# A nanobody against Immunity protein 22

The target is Immunity protein 22 from Enterobacteriaceae, represented by a sequence that may be one domain of the protein. Its binding site combines several strands with a loop in which hydrophobic and acidic residues alternate irregularly.

Target sequence: MSRDFSVYLHAAKMPAPPAWRAEIKQQGFACDLDDDFDPLTFSGFLPCPVEEKISGFEYYARELDDDDFAELDGVQPFNYSITFCAGSRPAETMAALAAASCLAKLSGGVLYDFYSGEMILAEHAVEWAKSQTA

Starting nanobody sequence: ELQLVESGGGLVQAGGSLTVSCAASGRTSSILVMAWSRQAPGKERELVAGINLDGTTKYADTVKGRFTISRDNAKNTLYLQMNSLKPEDTAMYYCAALALPPSEIRGNQRYWGQGTQVTVSG

A model of the two together, with the target as the first chain:
Amino acid sequence: MSRDFSVYLHAAKMPAPPAWRAEIKQQGFACDLDDDFDPLTFSGFLPCPVEEKISGFEYYARELDDDDFAELDGVQPFNYSITFCAGSRPAETMAALAAASCLAKLSGGVLYDFYSGEMILAEHAVEWAKSQTA
Amino acid sequence: ELQLVESGGGLVQAGGSLTVSCAASGRTSSILVMAWSRQAPGKERELVAGINLDGTTKYADTVKGRFTISRDNAKNTLYLQMNSLKPEDTAMYYCAALALPPSEIRGNQRYWGQGTQVTVSG
């Protein structure tokens, strides 16, 4: 069973991939995000090896549509989503959790777990992700 | 599924106050924005107040200073405190929410309640 997550964020808060890679390592996740890509335009498989083993996830960046709530200027805080689609292997899920949680933390966005239907705030994202790999 | 149910509407004299409530149930953990909209007979629906998940509030100019939106996260309940009411505030008041989709595939992101009538007699 695949495991999918989205991070909702404002594009102006998107971290540079090297900073994102560094945060994953600083938080103690055992995966190594490929940092040679454009995080707002890339789509496809994004390698994130785990202890030199092949791992990664499908990555989709999408600009969010305008909505009726735009009439109340500034009430909708996000304009982009990044979707992480992990396969069934534990290394793939761990890579996606590490990348998504650190992206949420760095951007100040929210992580959404499609499996549980829960939204996780940026300040809780990394702790939550670690609880999912135990 | 996300469901929204309004209550607290009624008849009030001009210059009076009234609070309407909206109880949310279901996928409440996926809500990004909650808002109040209103529609008077023969008029288009208009958003009057909104609150996002970090507590930031925004108001339409027509109600600014008179209406206060608030949210009780523990009860999943949205409130609109309406003060200094005018006959022009007479409308059906709808609770609205913008939520994250239930799946990767686009689903319904906008939810509306059934409405509660507020009538201001002058």
């Amino acid at each position: 069973m695949s495991r999918d997550f989205s991070v909702y964020l404002h594009a102006a808060k998107m971290p540079a991939p090297p900073a994102w890679r560094a945060e994953i390592k600083q938080q103690g996740f055992a995966c190594d995000l490929d940092d040679d890509f454009d995080p707002l335009t890339f789509s496809g498989f994004l390698p994130c090896p785990v202890e030199e083993k092949i791992s990664g996830f499908e990555y989709y960046a999408r600009e969010l549509d305008d909505d009726d709530f735009a009439e109340l200027d500034g009430v909708q805080p996000f304009n982009y989503s990044i979707t992480f689609c992990a396969g069934s292997r534990p290394a793939e899920t761990m890579a996606a959790l590490a990348a998504a949680s650190c992206l949420a933390k760095l951007s100040g966005g929210v992580l959404y777990d499609f499996y549980s239907g829960e939204m996780i705030l940026a300040e809780h994202a990394v702790e939550w992700a670690k609880s999912q790999t135990a | 599924e996300l469901q929204l149910v309004e209550s607290g509407g009624g008849l009030v004299q001009a210059g009076g106050s009234l609070t309407v409530s909206c109880a949310a149930s279901g996928r409440t953990s996926s809500i990004l924005v909650m808002a109040w909209s209103r529609q008077a007979p023969g008029k288009e629906r208009e958003l009057v107040a909104g609150i996002n998940l970090d507590g930031t509030t925004k108001y339409a100019d027509t109600v600014k200073g008179r209406f206060t939106i608030s949210r009780d996260n523990a009860k999943n309940t949205l409130y609109l405190q309406m003060n200094s009411l005018k006959p022009e505030d007479t409308a059906m008041y709808y609770c609205a929410a913008l939520a994250l989709p239930p799946s990767e595939i686009r689903g319904n992101q906008r939810y509306w309640g059934q409405g509660t009538q507020v009538t201001v007699s002058g």

Numbering runs sequentially along each chain and follows no antibody scheme. All structures and binding effects described here are computed predictions, not measurements.

At the outset, binder residues V33, A35, L47, N52, K58 and L98 meet the target loop between F69 and Q76, while the binder's L100 rests on target Y8, Y112 and M119 in the strands. Each candidate is made from the working design, the best variant so far, and compared with it.

## CDR3 and the surface around target F69

With I105E installed in CDR3, the nanobody is predicted to be a superior binder. Neither isoleucine nor glutamate keeps a steady hold on the target here, so the contacts do not explain the gain. The swap enters the working design.

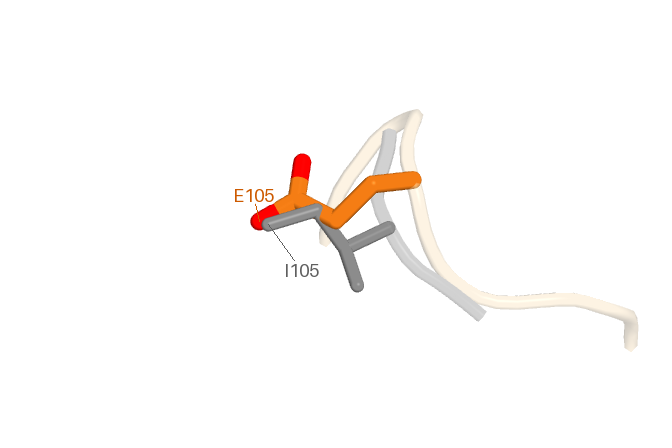
Binder swap I105E, with the old side chain gray and the new one orange; target residues, blue in these close-ups, are too distant to appear here. These views use one predicted model apiece and draw its polar contacts as dashes; a bond that most other predictions lack is treated as absent in the text.

At first pass, A35S in CDR1 seems to hurt predicted binding. Alanine lies against target F69, whereas serine has no lasting partner, and binder V33 loses F69 as well. New contacts elsewhere, including a salt bridge from binder R110 to target E71, do not compensate. A hydroxyl probably suits this aromatic patch less well than a plain methyl group, and A35 stays.

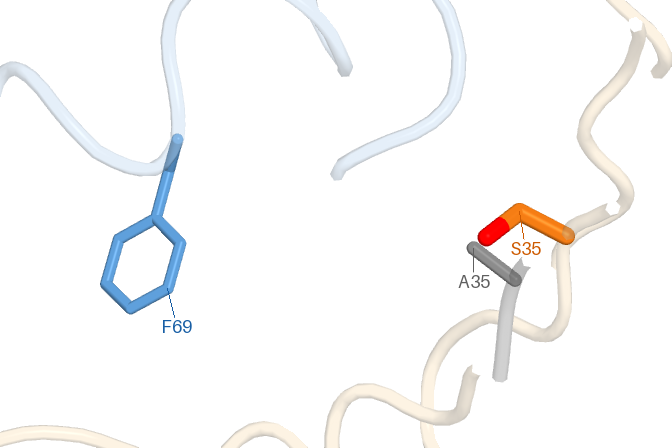
Binder swap A35S, shown with target F69.

L98I in CDR3 seems to diminish computed affinity sharply. Leucine presses against target F69, but with isoleucine the nanobody cannot be placed reliably, leaving no new contacts to interpret. The two side chains are isomers, which suggests that shape matters: branching next to the backbone may fit poorly here. Leucine is retained.

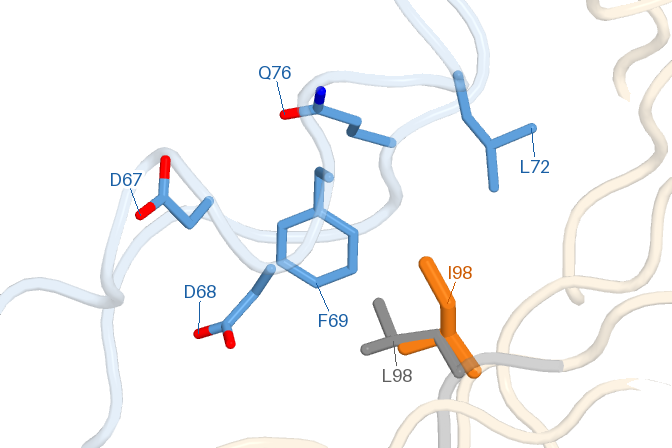
Binder swap L98I, shown with target D67, D68, F69, L72 and Q76.

For L98Q, the reading is a probable loss of predicted affinity, though a smaller one than with isoleucine. Glutamine still meets target F69 and adds hydrogen bonds to target D67 and Q76. Those bonds may fail to repay the cost of drawing an amide out of water into a hydrophobic patch. The working design keeps L98.

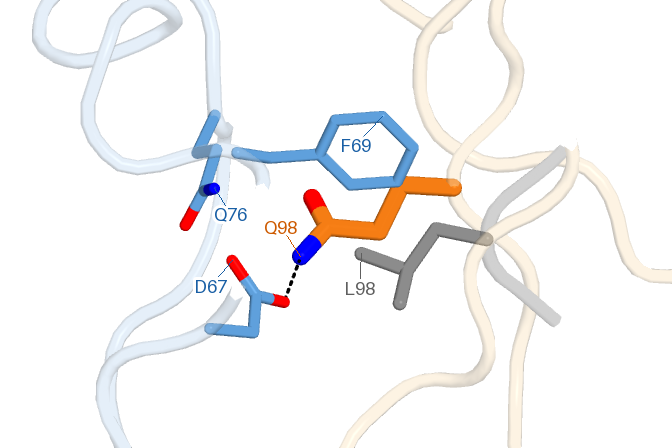
Binder swap L98Q, shown with target D67, F69 and Q76.

## CDR2 and CDR3 across the loop and strands

Given Y59W/P101W, binding is expected to be greatly diminished. Beforehand, Y59 in CDR2 only grazes target L72, and P101 in CDR3 rests on target F114. With both tryptophans, no dependable arrangement of the complex emerges. Added bulk or the loss of proline's rigidity could be responsible, but this candidate cannot separate the swaps, and neither is kept.

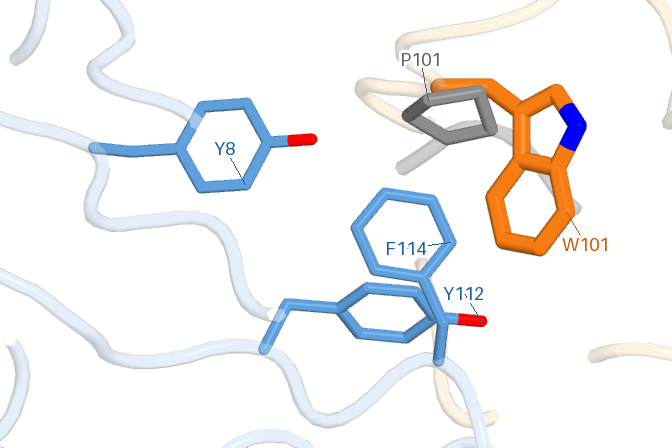
Binder swap P101W, shown with target Y8, Y112 and F114.

Predicted binding with D54F/E104P improves greatly. In CDR2, D54 has no stable contact, whereas phenylalanine settles against target P77 and F78, nonpolar partners well suited to an aromatic ring. In CDR3, proline preserves the contact that E104 makes with target F114 and adds one with target D4. The glutamate lies near that aspartate in the starting design, so its removal may also ease charge repulsion. Either swap could supply the gain, and they go forward together.

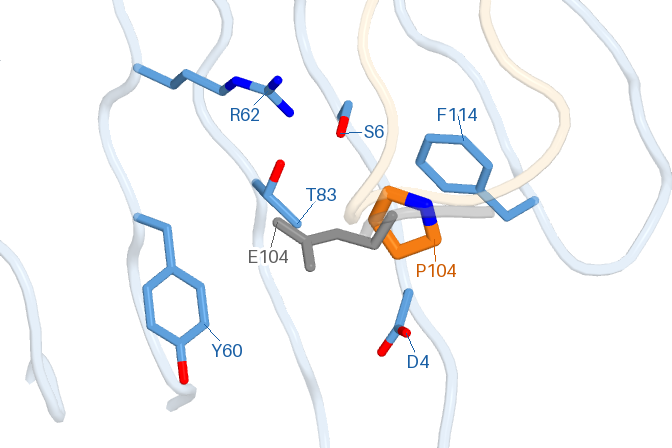
Binder swap E104P, shown with target D4, S6, Y60, R62, T83 and F114.

With S29V/N52W installed, the nanobody is predicted to be a far inferior binder. In CDR1, S29 brushes target G117 and M119, while valine has no consistent contact. In CDR2, N52 lies against target V75 and hydrogen-bonds to its backbone; tryptophan exchanges both interactions for packing on target P77, F78 and V110.

Although some contacts form elsewhere, binder A35 and L47 lose target F69, and binder R27 loses its hydrogen bond to target Y112. The large ring may be displacing the nanobody, but the effect of S29V cannot be separated out. The pair is set aside.

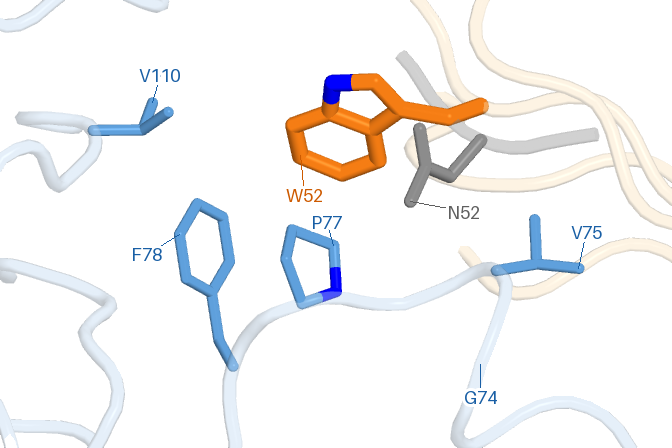
Binder swap N52W, shown with target G74, V75, P77, F78 and V110.

On a quick assessment, T56W in CDR2 seems neutral for predicted binding. Threonine skims target G74 and V75, whereas tryptophan leans on target P77, and binder V33 picks up target Q76. The added packing brings no evident advantage, so T56 remains.

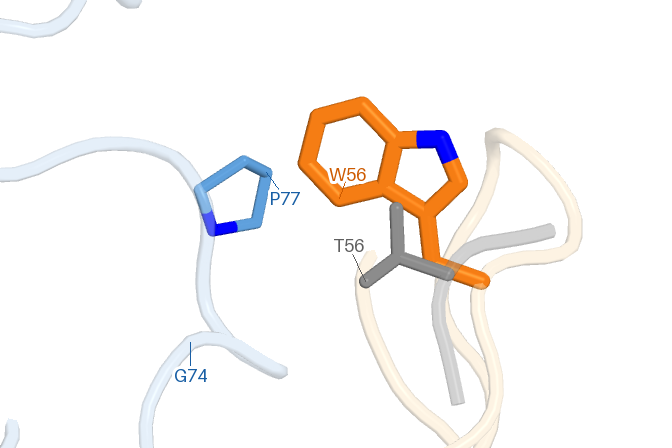
Binder swap T56W, shown with target G74 and P77.

N108L in CDR3 seems to enhance modelled affinity. Asparagine makes only glancing contact with target Y8, L64 and Q76. Leucine fits against Y8 and L64, and binder L98 gains a contact with target Q76. A nonpolar side chain of similar size plausibly covers this aromatic and aliphatic surface better than an amide does. The swap joins the working design.

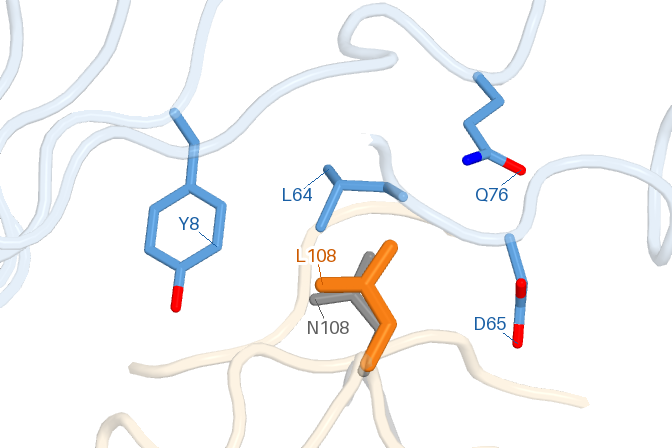
Binder swap N108L, shown with target Y8, L64, D65 and Q76.

## The target loop from E71 to P77

The reading on N52W/A96Y is a probable loss of computed affinity. Tryptophan at binder position 52 contacts target L72, V75 and P77 but lacks asparagine's hydrogen bond to the V75 backbone. In CDR3, A96 scarcely reaches target F69, while tyrosine lies against target E71 and L72.

Binder V33 shifts from target F69 and V75 to L72, and binder A35 also loses F69. Both candidates containing N52W thus give up the same hydrogen bond and disturb the packing around F69, which casts suspicion on that swap without isolating it. Neither swap is kept.

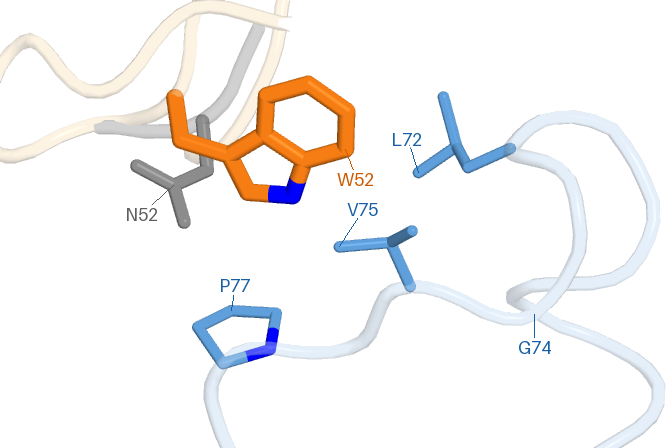
Binder swap N52W, shown with target L72, G74, V75 and P77.

Given K58S in CDR2, binding is expected to be essentially unaltered. Lysine stretches along target G74 and V75; serine instead meets target L72 and hydrogen-bonds to the backbone of D73. Meanwhile, the backbone of binder L47 loses its bond to target E71. The gains and losses may roughly cancel, and K58 stays.

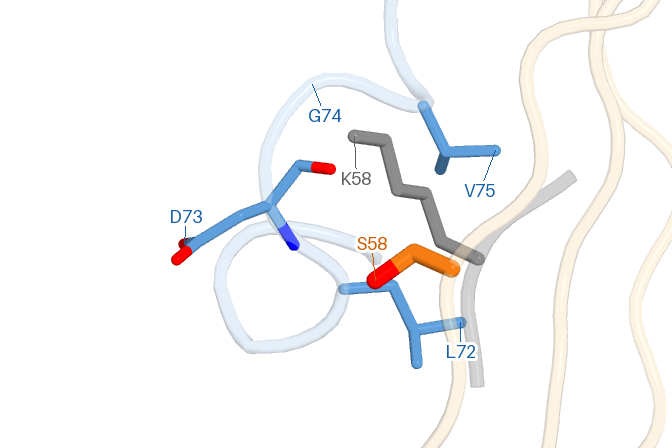
Binder swap K58S, shown with target L72, D73, G74 and V75.

## CDR3 near target F114 and Y8, and CDR2 near L72

Predicted binding with S103V holds about steady. Serine and valine at this CDR3 position both make only marginal contact with target F114, so the extra nonpolar surface apparently has little to cover. The working design is unchanged.

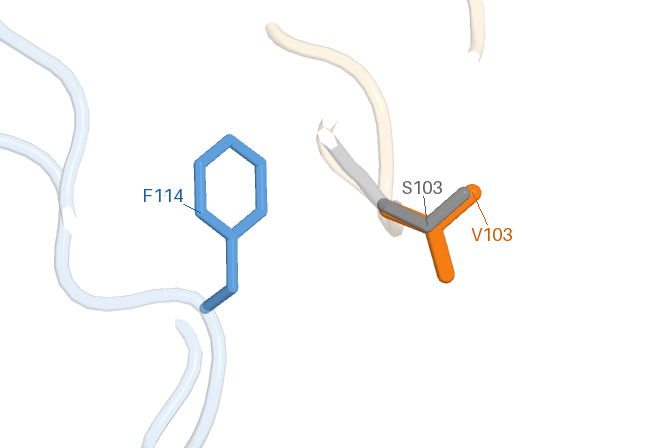
Binder swap S103V, shown with target F114.

With P102R installed in CDR3, the nanobody is predicted to be a roughly equivalent binder. Arginine, like proline, sits at the very edge of contact with target F114, and its charge finds no steady partner on the target. The swap is not carried forward.

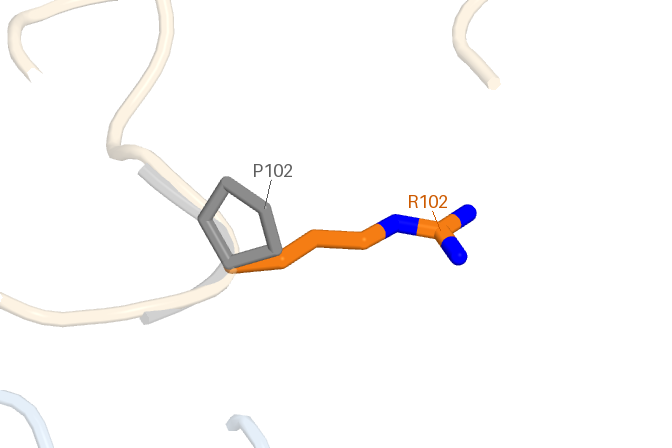
Binder swap P102R, with no target residue near enough to be drawn.

At first pass, Y59S in CDR2 seems to make little difference to computed binding. Both side chains merely graze target L72, although the backbone bond from binder L47 to target E71 disappears. The aromatic ring appears to contribute little to recognition, but without a gain Y59 stays.

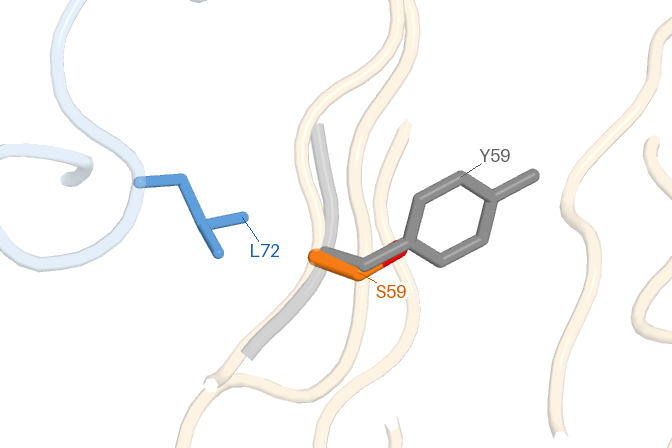
Binder swap Y59S, shown with target L72.

L100W in CDR3 seems to diminish predicted affinity. Tryptophan retains leucine's contacts with target Y8, Y112 and M119 and adds V110. Around it, however, binder P101 trades target Y8 for F114, binder L108 loses target L64, and the backbone of binder R106 loses its hydrogen bond to target R62. The larger ring probably gains its own contact at the expense of the rest of CDR3. L100 is retained.

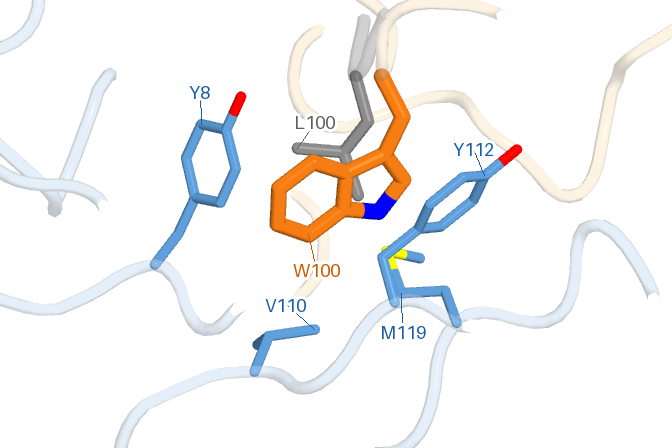
Binder swap L100W, shown with target Y8, V110, Y112 and M119.

For S103F, the reading is probably no real difference in predicted affinity. Phenylalanine engages target F114 as faintly as serine does. Together with the valine result, this suggests that binder position 103 is peripheral, and serine remains.

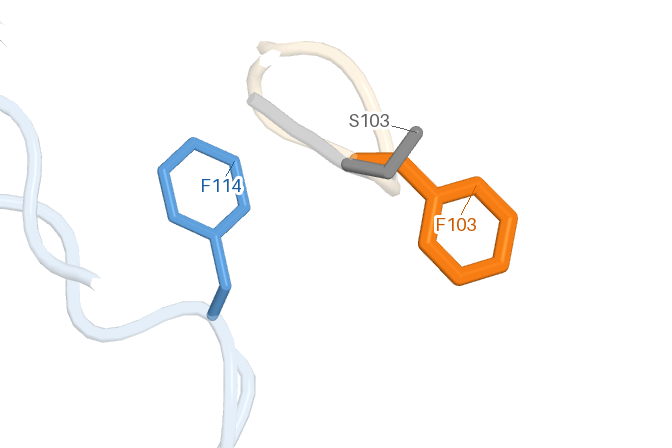
Binder swap S103F, shown with target F114.

## The interface as a whole

The best design in the series carries D54F/E104P/I105E/N108L. It ranks far above the starting nanobody in predicted binding, and its interface is modelled with confidence.

Final nanobody sequence: ELQLVESGGGLVQAGGSLTVSCAASGRTSSILVMAWSRQAPGKERELVAGINLFGTTKYADTVKGRFTISRDNAKNTLYLQMNSLKPEDTAMYYCAALALPPSPERGLQRYWGQGTQVTVSG

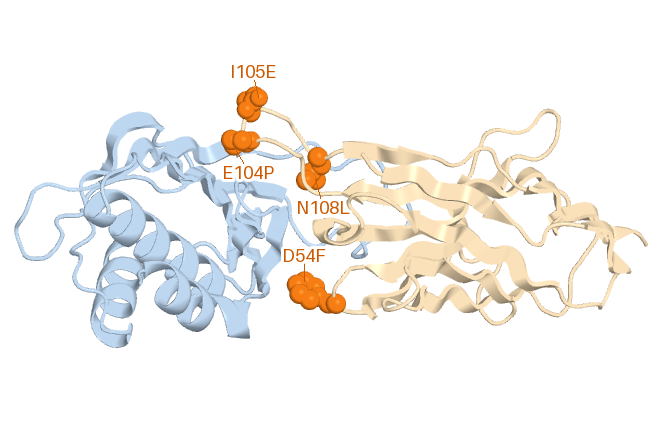
The whole final complex, with the target pale blue, the binder pale orange and side chains that differ from the start as orange spheres.

Along the target loop, the predictions favor closely fitted nonpolar side chains. Binder V33, A35, L47 and L98 gather around target F69, with alanine preferred to serine at 35 and leucine to isoleucine or glutamine at 98. The favored CDR2 has a compact asparagine at 52, bonded to the backbone of target V75, and an aromatic residue at 54 against target P77 and F78.

Toward the strands, the predictions favor leucines at binder positions 100 and 108, which share target Y8 and between them reach L64, Y112 and M119. Uncharged P104 beside target D4 is favored in combination with binder F54, and glutamate is preferred to isoleucine at binder position 105 for reasons the contacts leave open. Binder positions 56, 58, 59, 102 and 103 tolerate the single swaps tried without benefiting from them.

The predictions argue against polar replacements beside target F69 and against tryptophan at binder position 100. Tryptophan at 52 or 101 is also suspect, although each is seen only alongside another swap. On this target, a new contact appears most useful when it leaves the neighboring packing and hydrogen bonds in place.